The antibody Fv described here covered a surface of a bacterial DUF4280 domain-containing protein where a largely hydrophobic stretch of strand lay among loops bearing charged, polar and nonpolar side chains. All structures and outcomes came from computational prediction, and none was confirmed by experiment.

Target: MATYVVQGAKLKCTFGSQESTFQIPMDHKIYINNKPQGNMMDFKPMMNIMPFGLCSSLANPTVAAATAAASGVLQKMPCIPATVTPWFNVKMNVLLEMFPAMLDSSKTMCMWCGMISITNNGQ

Starting Fv: VH: EVQLVQSGAEVKKPGASVKVSCKASGYTFTDYYIHWVRQAPGQGLEWIGYIEPKDNLATYRRKFQGRVTMTADTSTSTVYMELSSLRSEDTAVYYCARSEIPDDPNGFAYWGQGTLVTVSS VL: DVQVTQSPSSLSASVGDRVTITCRSSQSLVDSDGKNMLSWYLHKPGKAPQLLIYEASTRASGVPDRFSGSGSGTDFTLTISSLQPEDFATYYCQQDLSLPYTFGQGTKVEIK

Predicted complex (target, then binder):
């Protein structure tokens, strides 16, 4: 059974060099194990989703430009998450501030084509 | 028949803790969430949070976070709610309640008899 | 929090009267399946609350036909078609769409 996700969860991006952390700076008035519980709208870059180290996606303009400057040898550049869609695959019947709760099976996408998933629910 | 049977009344001093039990019978314990709701004297009903007994996962209203702990013991089909750092405002009847539909947190069809917790100096 | 507000706060009625109680929500209570997530409870002192209606209009098991719920979105009504002696109690609406769940202030139905 999927589990709920809280502040302090670990995230992974398919183009990231390392895991990052999930943050909920503005809670939704609901807590699990003394940590704010996350909902589908907690996808905002640099607020909820922290950088994944270095990005290797050629869809990322800074990676593409640096790679071109290096004669086509892939150059990884610092991740600045470019998430623009809410988490999907959520708990539709449990709402926090009117939006479905996240599950550890939830995913979102970076506009540079990275799939972002949850590797640890933070609990 | 579905039954939720709670532990007896408690009298506590400010700053103490109280642990209320809720023993379930007549249904598959792990299929339903157990909610806790309280009513202070002269006041309406206030939702505290719920526990999913299958995974022993509790969800709390922010007002009670840090002071409330809910646990489930599947071997005895019993849920516990512990409230710490008690204040006089915590004087209330505490109810456990179960939803009508499995794995659906809505519609509290079954209630325990209530446990009066009195906090006085 | 989603606020729910009941009206009236109290009323006096006689056995056999038709009684209506309204509940207004600060936000729509329609879920993704189109269901209206509002419940009604009856509460007497010294007893646990009793679920009367869930999903705005569905009677809970064992609840007499004289109890009915209606409404959608933000405005809801509980109707007791012919008040009985055991119906003198306080009635609560509750939104159960979004955590934290919230109850109305209550409507006390008293004998005239």
């Amino acid at each position: 059974m999927a589990t709920y996700v809280v502040q302090g969860a670990k995230l992974k991006c398919t183009f990231g060099s390392q895991e990052s952390t999930f943050q909920i700076p503005m809670d939704h008035k609901i807590y699990i194990n003394n940590k704010p519980q996350g909902n589908m709208m907690d996808f905002k870059p640099m607020m909820n989703i922290m950088p994944f180290g270095l990005c290797s996606s050629l869809a990322n303009p800074t990676v593409a430009a640096a790679t071109a400057a290096a004669s086509g040898v892939l150059q990884k550049m610092p991740c600045i998450p470019a998430t623009v869609t809410p988490w999907f695959n959520v708990k539709m019947n449990v709402l926090l501030e009117m939006f479905p709760a996240m599950l550890d099976s939830s995913k979102t996408m970076c506009m540079w084509c990275g799939m972002i998933s949850i590797t640890n629910n933070g609990q | 028949e579905v039954q939720l049977v709670q532990s007896g009344a408690e009298v506590k001093k400010p700053g103490a803790s109280v642990k209320v039990s809720c023993k379930a019978s007549g249904y598959t314990f792990t299929d339903y969430y157990i909610h806790w709701v309280r009513q202070a004297p002269g006041q309406g009903l206030e939702w505290i949070g719920y526990i999913e007994p299958k995974d022993n996962l509790a969800t709390y209203r922010r007002k009670f976070q840090g002071r409330v702990t809910m646990t489930a013991d599947t071997s005895t089909s019993t849920v516990y709610m512990e409230l710490s750092s008690l204040r006089s405002e915590d004087t209330a009847v505490y109810y456990c309640a179960r939803s009508e539909i499995p794995d659906d947190p809505n519609g509290f069809a079954y209630w325990g008899q209530g446990t009066l917790v009195t906090v006085s100096s | 929090d989603v606020q729910v507000t009941q009206s009236p706060s109290s009323l006096s009625a006689s056995v056999g009267d038709r009684v209506t109680i309204t509940c207004r929500s600060s936000q729509s209570l329609v879920d993704s399946d189109g269901k209206n997530m509002l419940s009604w409870y009856l509460h007497k002192p010294g007893k646990a609350p009793q679920l009367l209606i869930y999903e705005a209009s569905t009677r809970a098991s064992g609840v007499p036909d004289r109890f009915s719920g209606s409404g959608s979105g933000t405005d809801f009504t509980l109707t007791i078609s012919s008040l009985q002696p055991e119906d003198f109690a306080t009635y609560y609406c509750q939104q159960d769409l979004s955590l934290p769940y919230t109850f109305g202030q209550g409507t006390k139905v008293e004998i005239k």

Binder residues carry the prefix H: (heavy chain) or L: (light chain), and target residues carry none. Numbering runs sequentially along each chain. Each step edited the best design so far, called the parent.

## Step 1: L:S98D

The predicted interface after L:S98D was plausibly less stable. In CDR-L3, the serine had hydrogen-bonded to the backbone of E97 and M98 and rested against M98. The variant could not be placed reliably, so the aspartate's contacts were unknown, and the edit was dropped.

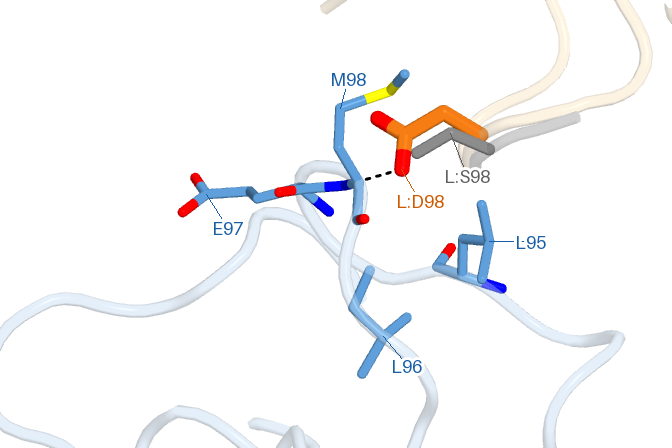
L:S98D is shown with the old side chain gray, the new one orange, and target residues L95, L96, E97 and M98 blue. Each close-up shows one of several predicted models, with close polar atoms joined by dashes; the text goes by what most predictions agree on, which may be fewer bonds.

## Step 2: L:L97I and L:L99I

Together, L:L97I and L:L99I produced much weaker predicted binding. L:L97 had lain against L95 and M98, while L:L99 had contacted I30 and L96 and paired its backbone with that of L95. No dependable complex emerged. Isoleucine branches nearer the backbone and may have crowded this close fit, though neither edit could be blamed alone. The parent stayed.

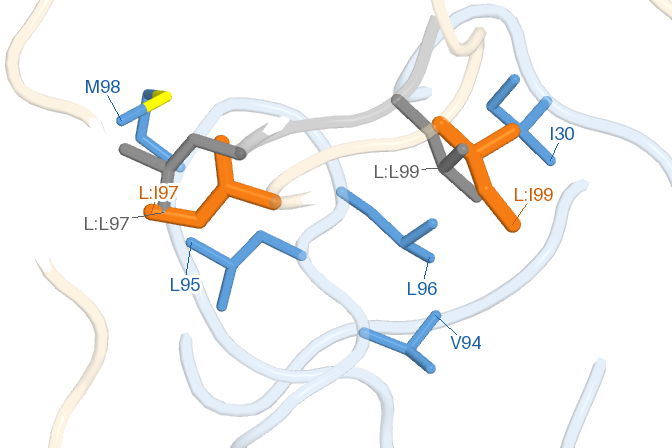
L:L97I and L:L99I appear with target residues I30, V94, L95, L96 and M98.

## Step 3: H:Y50L

According to the model, H:Y50L likely diminished binding greatly. The CDR-H2 tyrosine had only grazed Y4 and V94, yet the leucine variant had no reliable placement. Such light contacts did not explain so large a loss. The tyrosine was kept.

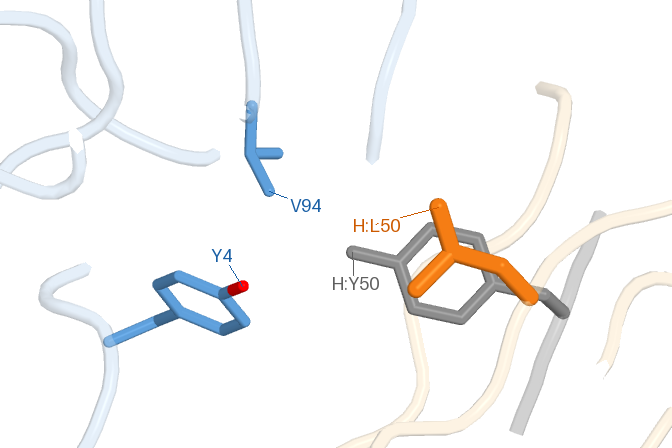
H:Y50L is shown beside target residues Y4 and V94.

## Step 4: H:D104N and L:L99I

Relative to the parent, the variant with H:D104N and L:L99I sharply reduced predicted binding. H:D104 in CDR-H3 had merely brushed N93, whereas L:L99 had sat against I30 and L96. The new contacts were uncertain. Sharing L:L99I with step 2 made that edit a suspect without isolating it, and both edits were discarded.

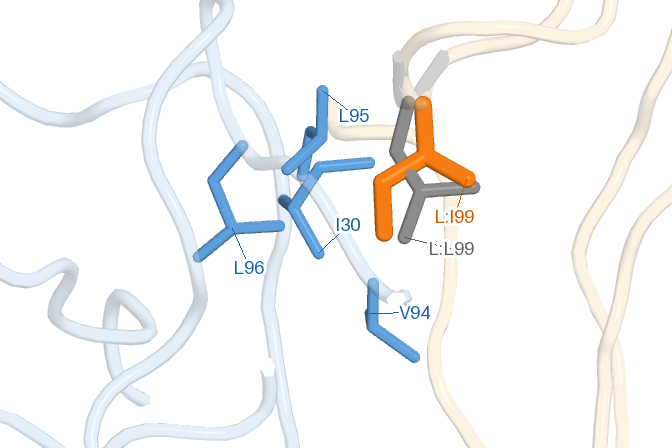
L:L99I appears with target residues I30, V94, L95 and L96.

## Step 5: H:D104G and L:S98D

After H:D104G and L:S98D, the modelled interface was plausibly far less stable. The edits replaced the aspartate near N93 and the serine bonded to E97 and M98, leaving no trustworthy structure. The loss exceeded that from L:S98D alone, suggesting a further cost from glycine, perhaps through a looser CDR-H3. Neither was kept.

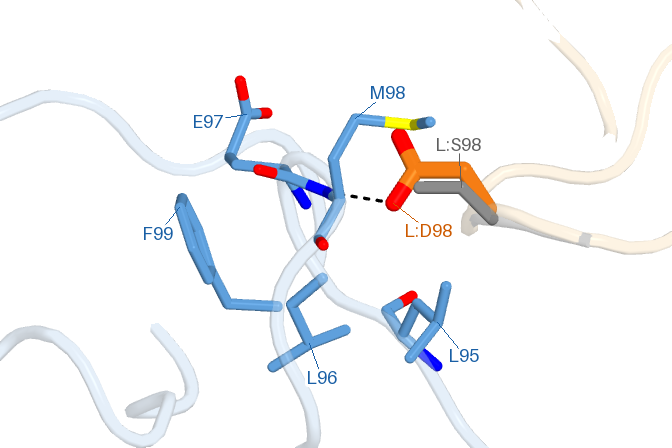
L:S98D is shown with target residues L95 through F99.

## Step 6: H:Y50R

H:Y50R produced essentially unaltered predicted binding. Arginine hydrogen-bonded to Y4, which tyrosine had only skimmed. Both side chains are long and polar at the tip, which may explain why they served where leucine had not. With no clear gain, the parent stayed.

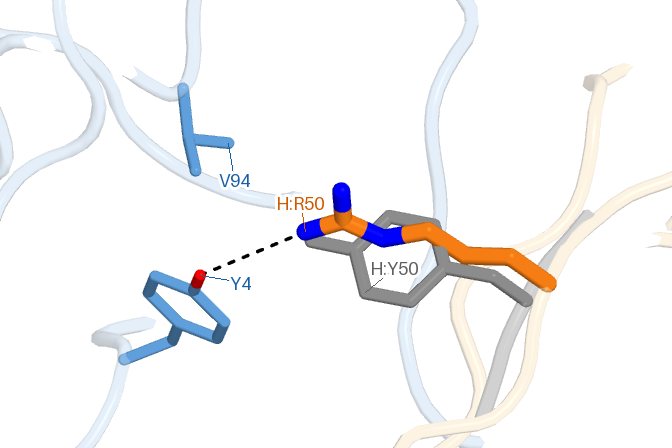
H:Y50R appears beside target residues Y4 and V94.

## Step 7: L:S98K

The model indicated that L:S98K likely weakened binding severely. Serine had fitted close to the backbone of E97 and M98, while the lysine variant gave no credible arrangement. Although its charge might seem to complement E97, lysine was perhaps too long for this spot. It was set aside.

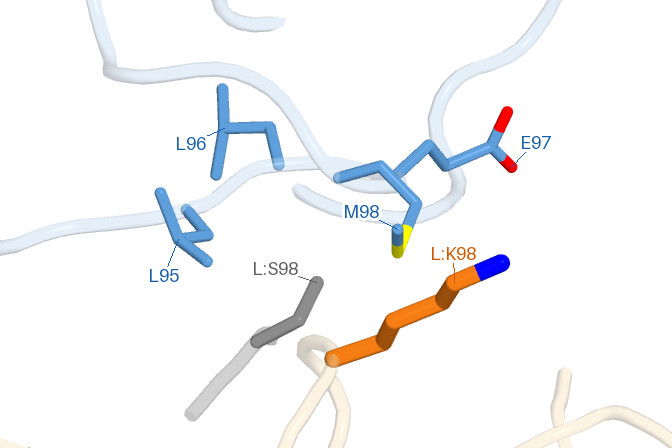
L:S98K is shown with target residues L95, L96, E97 and M98.

## Step 8: L:L97Y

The L:L97Y variant greatly reduced predicted binding relative to the parent. Leucine had made nonpolar contact with L95 and M98. The tyrosine's position remained unresolved, but its larger, rigid ring may have fitted that patch poorly. Leucine was retained.

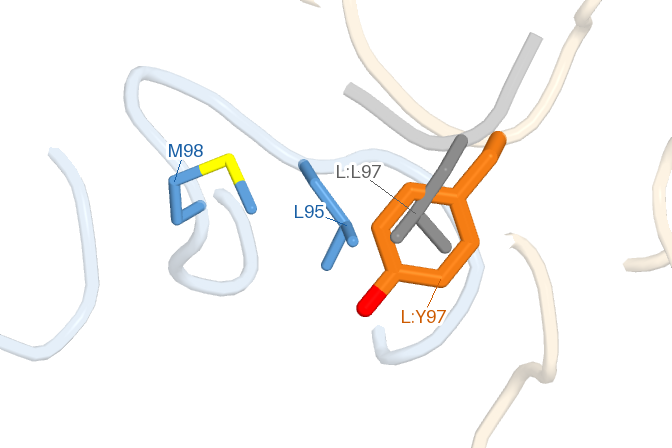
L:L97Y appears with target residues L95 and M98.

## Step 9: H:N106R

With H:N106R, the computed interface was plausibly more stable. Neither residue at this CDR-H3 position held a steady target contact. The gains lay elsewhere, around N33: H:A58 paired backbones with it, H:Y60 settled against it, and H:Q65 hydrogen-bonded to its backbone. The benefit therefore seemed indirect, by a route the contacts did not reveal. This variant became the parent.

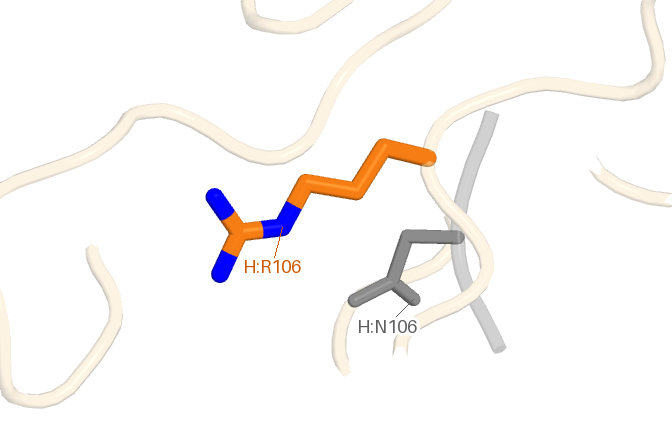
H:N106R is shown with no target residue near enough to be drawn.

## Step 10: L:L97I

L:L97I produced weaker predicted binding. Isoleucine met L95 and M98 as leucine had, and L:S32 even gained a hydrogen bond to N93. The contacts thus left the loss unexplained, although a differently branched side chain can touch the same partners less snugly. The edit was dropped.

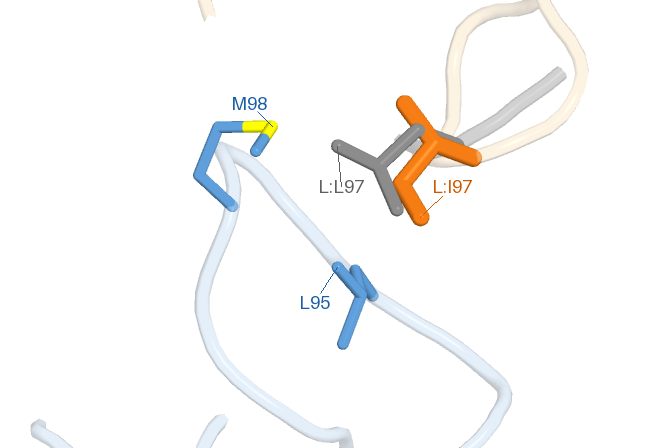
L:L97I appears beside target residues L95 and M98.

## Step 11: L:L97Y

By the model's account, L:L97Y likely diminished binding greatly in the parent carrying H:N106R. Exchanging the leucine that met L95 and M98 again left the complex poorly defined, supporting the inference that the ring did not suit this site. The parent stayed.

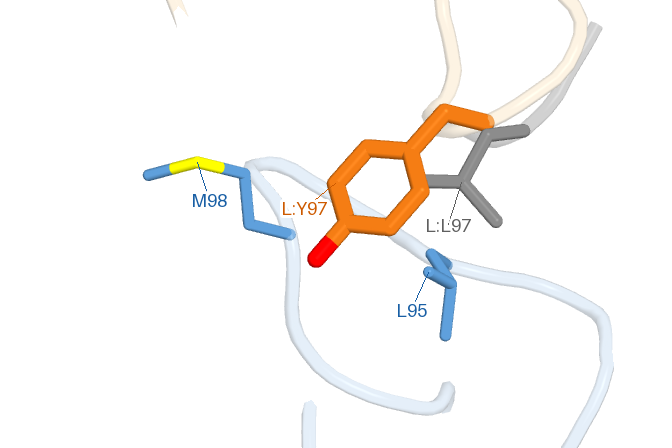
L:L97Y is shown with target residues L95 and M98.

## Step 12: L:S98N

Compared with the parent, the L:S98N variant improved predicted binding. Asparagine gave up serine's contacts with E97 and M98 and leaned against L95 instead. Elsewhere, H:D103 reached K91, L:D31 reached N93, and the H:A58 backbone gained further hydrogen bonding to N33. Meanwhile, H:Y60 and H:Q65 released N33, and L:L97 lost M98. The advantage may have come from this broader resettling, and the edit was carried forward.

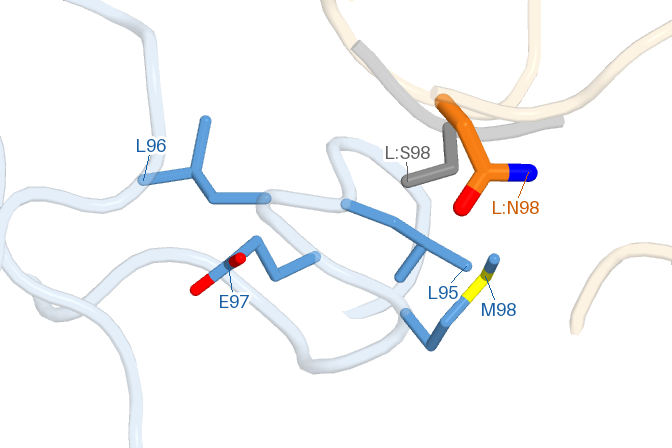
L:S98N appears with target residues L95, L96, E97 and M98.

## Step 13: H:L57V and L:N98D

The predicted interface after H:L57V and L:N98D was plausibly more stable. In CDR-H2, valine only brushed I32 and Q123, against which leucine had rested. The aspartate kept L95, contacted E97 and M98, and restored hydrogen bonding to their backbone.

In addition, H:K54 met M1, H:T59 met I32, and the H:D103 backbone bonded to K91. H:A58 lost its bonds to N33, while the positive charges of H:R62 and K29 no longer lay close. Neither edit could take sole credit, and both entered the parent. Aspartate at L:98 had been unfavorable in step 1, so its value apparently depended on the surrounding sequence.

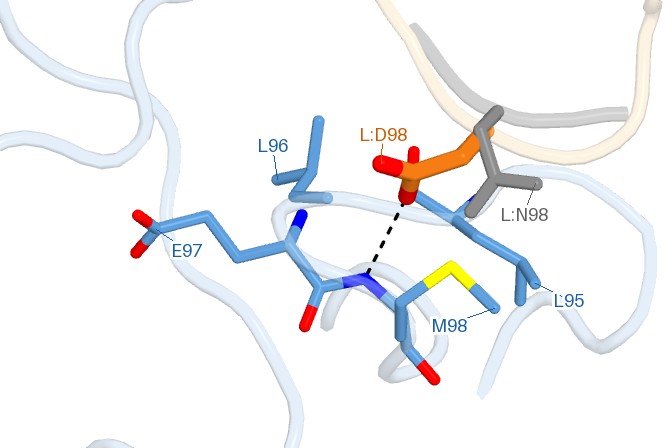
L:N98D is shown with target residues L95, L96, E97 and M98.

## Step 14: H:T59S and H:D103A

H:T59S with H:D103A produced much weaker predicted binding. Threonine had pressed against I32, whereas serine, lacking its methyl group, only skimmed I30, Y31, I32 and Q37. With alanine at H:103, the salt bridge and backbone hydrogen bond to K91 gave way to faint contact with K91 and N93. Either loss could have mattered, and a new contact between H:V57 and I32 did not compensate. Both edits were discarded.

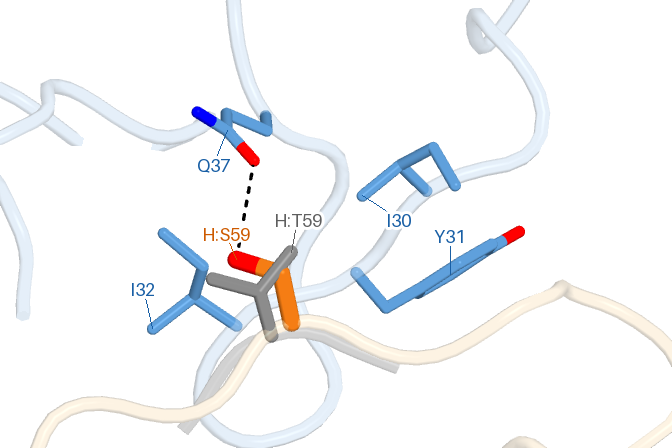
H:T59S appears with target residues I30, Y31, I32 and Q37.

## The resulting design

The best design came from step 13. It differed from the start by H:L57V, H:N106R and L:S98D, and was predicted to bind far better.

Final Fv: VH: EVQLVQSGAEVKKPGASVKVSCKASGYTFTDYYIHWVRQAPGQGLEWIGYIEPKDNVATYRRKFQGRVTMTADTSTSTVYMELSSLRSEDTAVYYCARSEIPDDPRGFAYWGQGTLVTVSS VL: DVQVTQSPSSLSASVGDRVTITCRSSQSLVDSDGKNMLSWYLHKPGKAPQLLIYEASTRASGVPDRFSGSGSGTDFTLTISSLQPEDFATYYCQQDLDLPYTFGQGTKVEIK

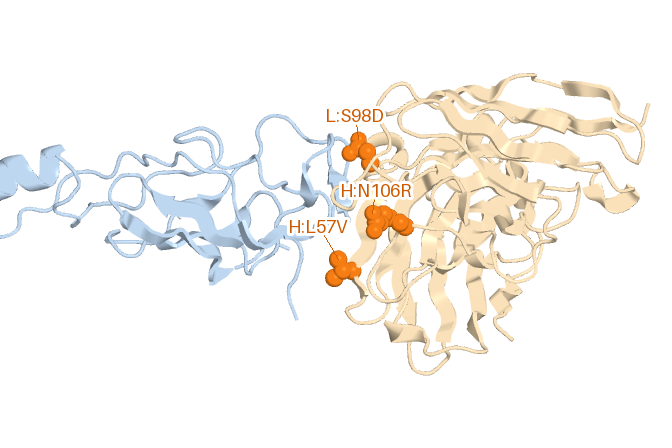
The whole complex shows the target in pale blue and the binder in pale orange, with side chains that differ from the start as orange spheres.

The predictions favored a CDR-L3 fitted closely to the target's hydrophobic patch, with leucine at L:97 against L95 and M98, and leucine at L:99 against I30 and L96. Position L:98 called for a compact polar residue, with aspartate favored only alongside H:V57 and H:R106. H:W47 and L:P100 also covered I30.

Around that patch, the favored design paired the H:Y60 backbone with Y31, hydrogen-bonded H:Q65 to N34 and H:Y33 to Y4, and set H:T59 against I32. Complementary charges joined H:R62 to D27, L:D1 to K29 and H:D103 to K91, while H:D104 and, in this complex, H:R106 contacted N93.

The predictions disfavored tyrosine or isoleucine at L:97, lysine at L:98, and leucine at H:50, where tyrosine or arginine served. On the less certain evidence of paired edits, they also argued against isoleucine at L:99, glycine at H:104, and trimming H:T59 and H:D103 together.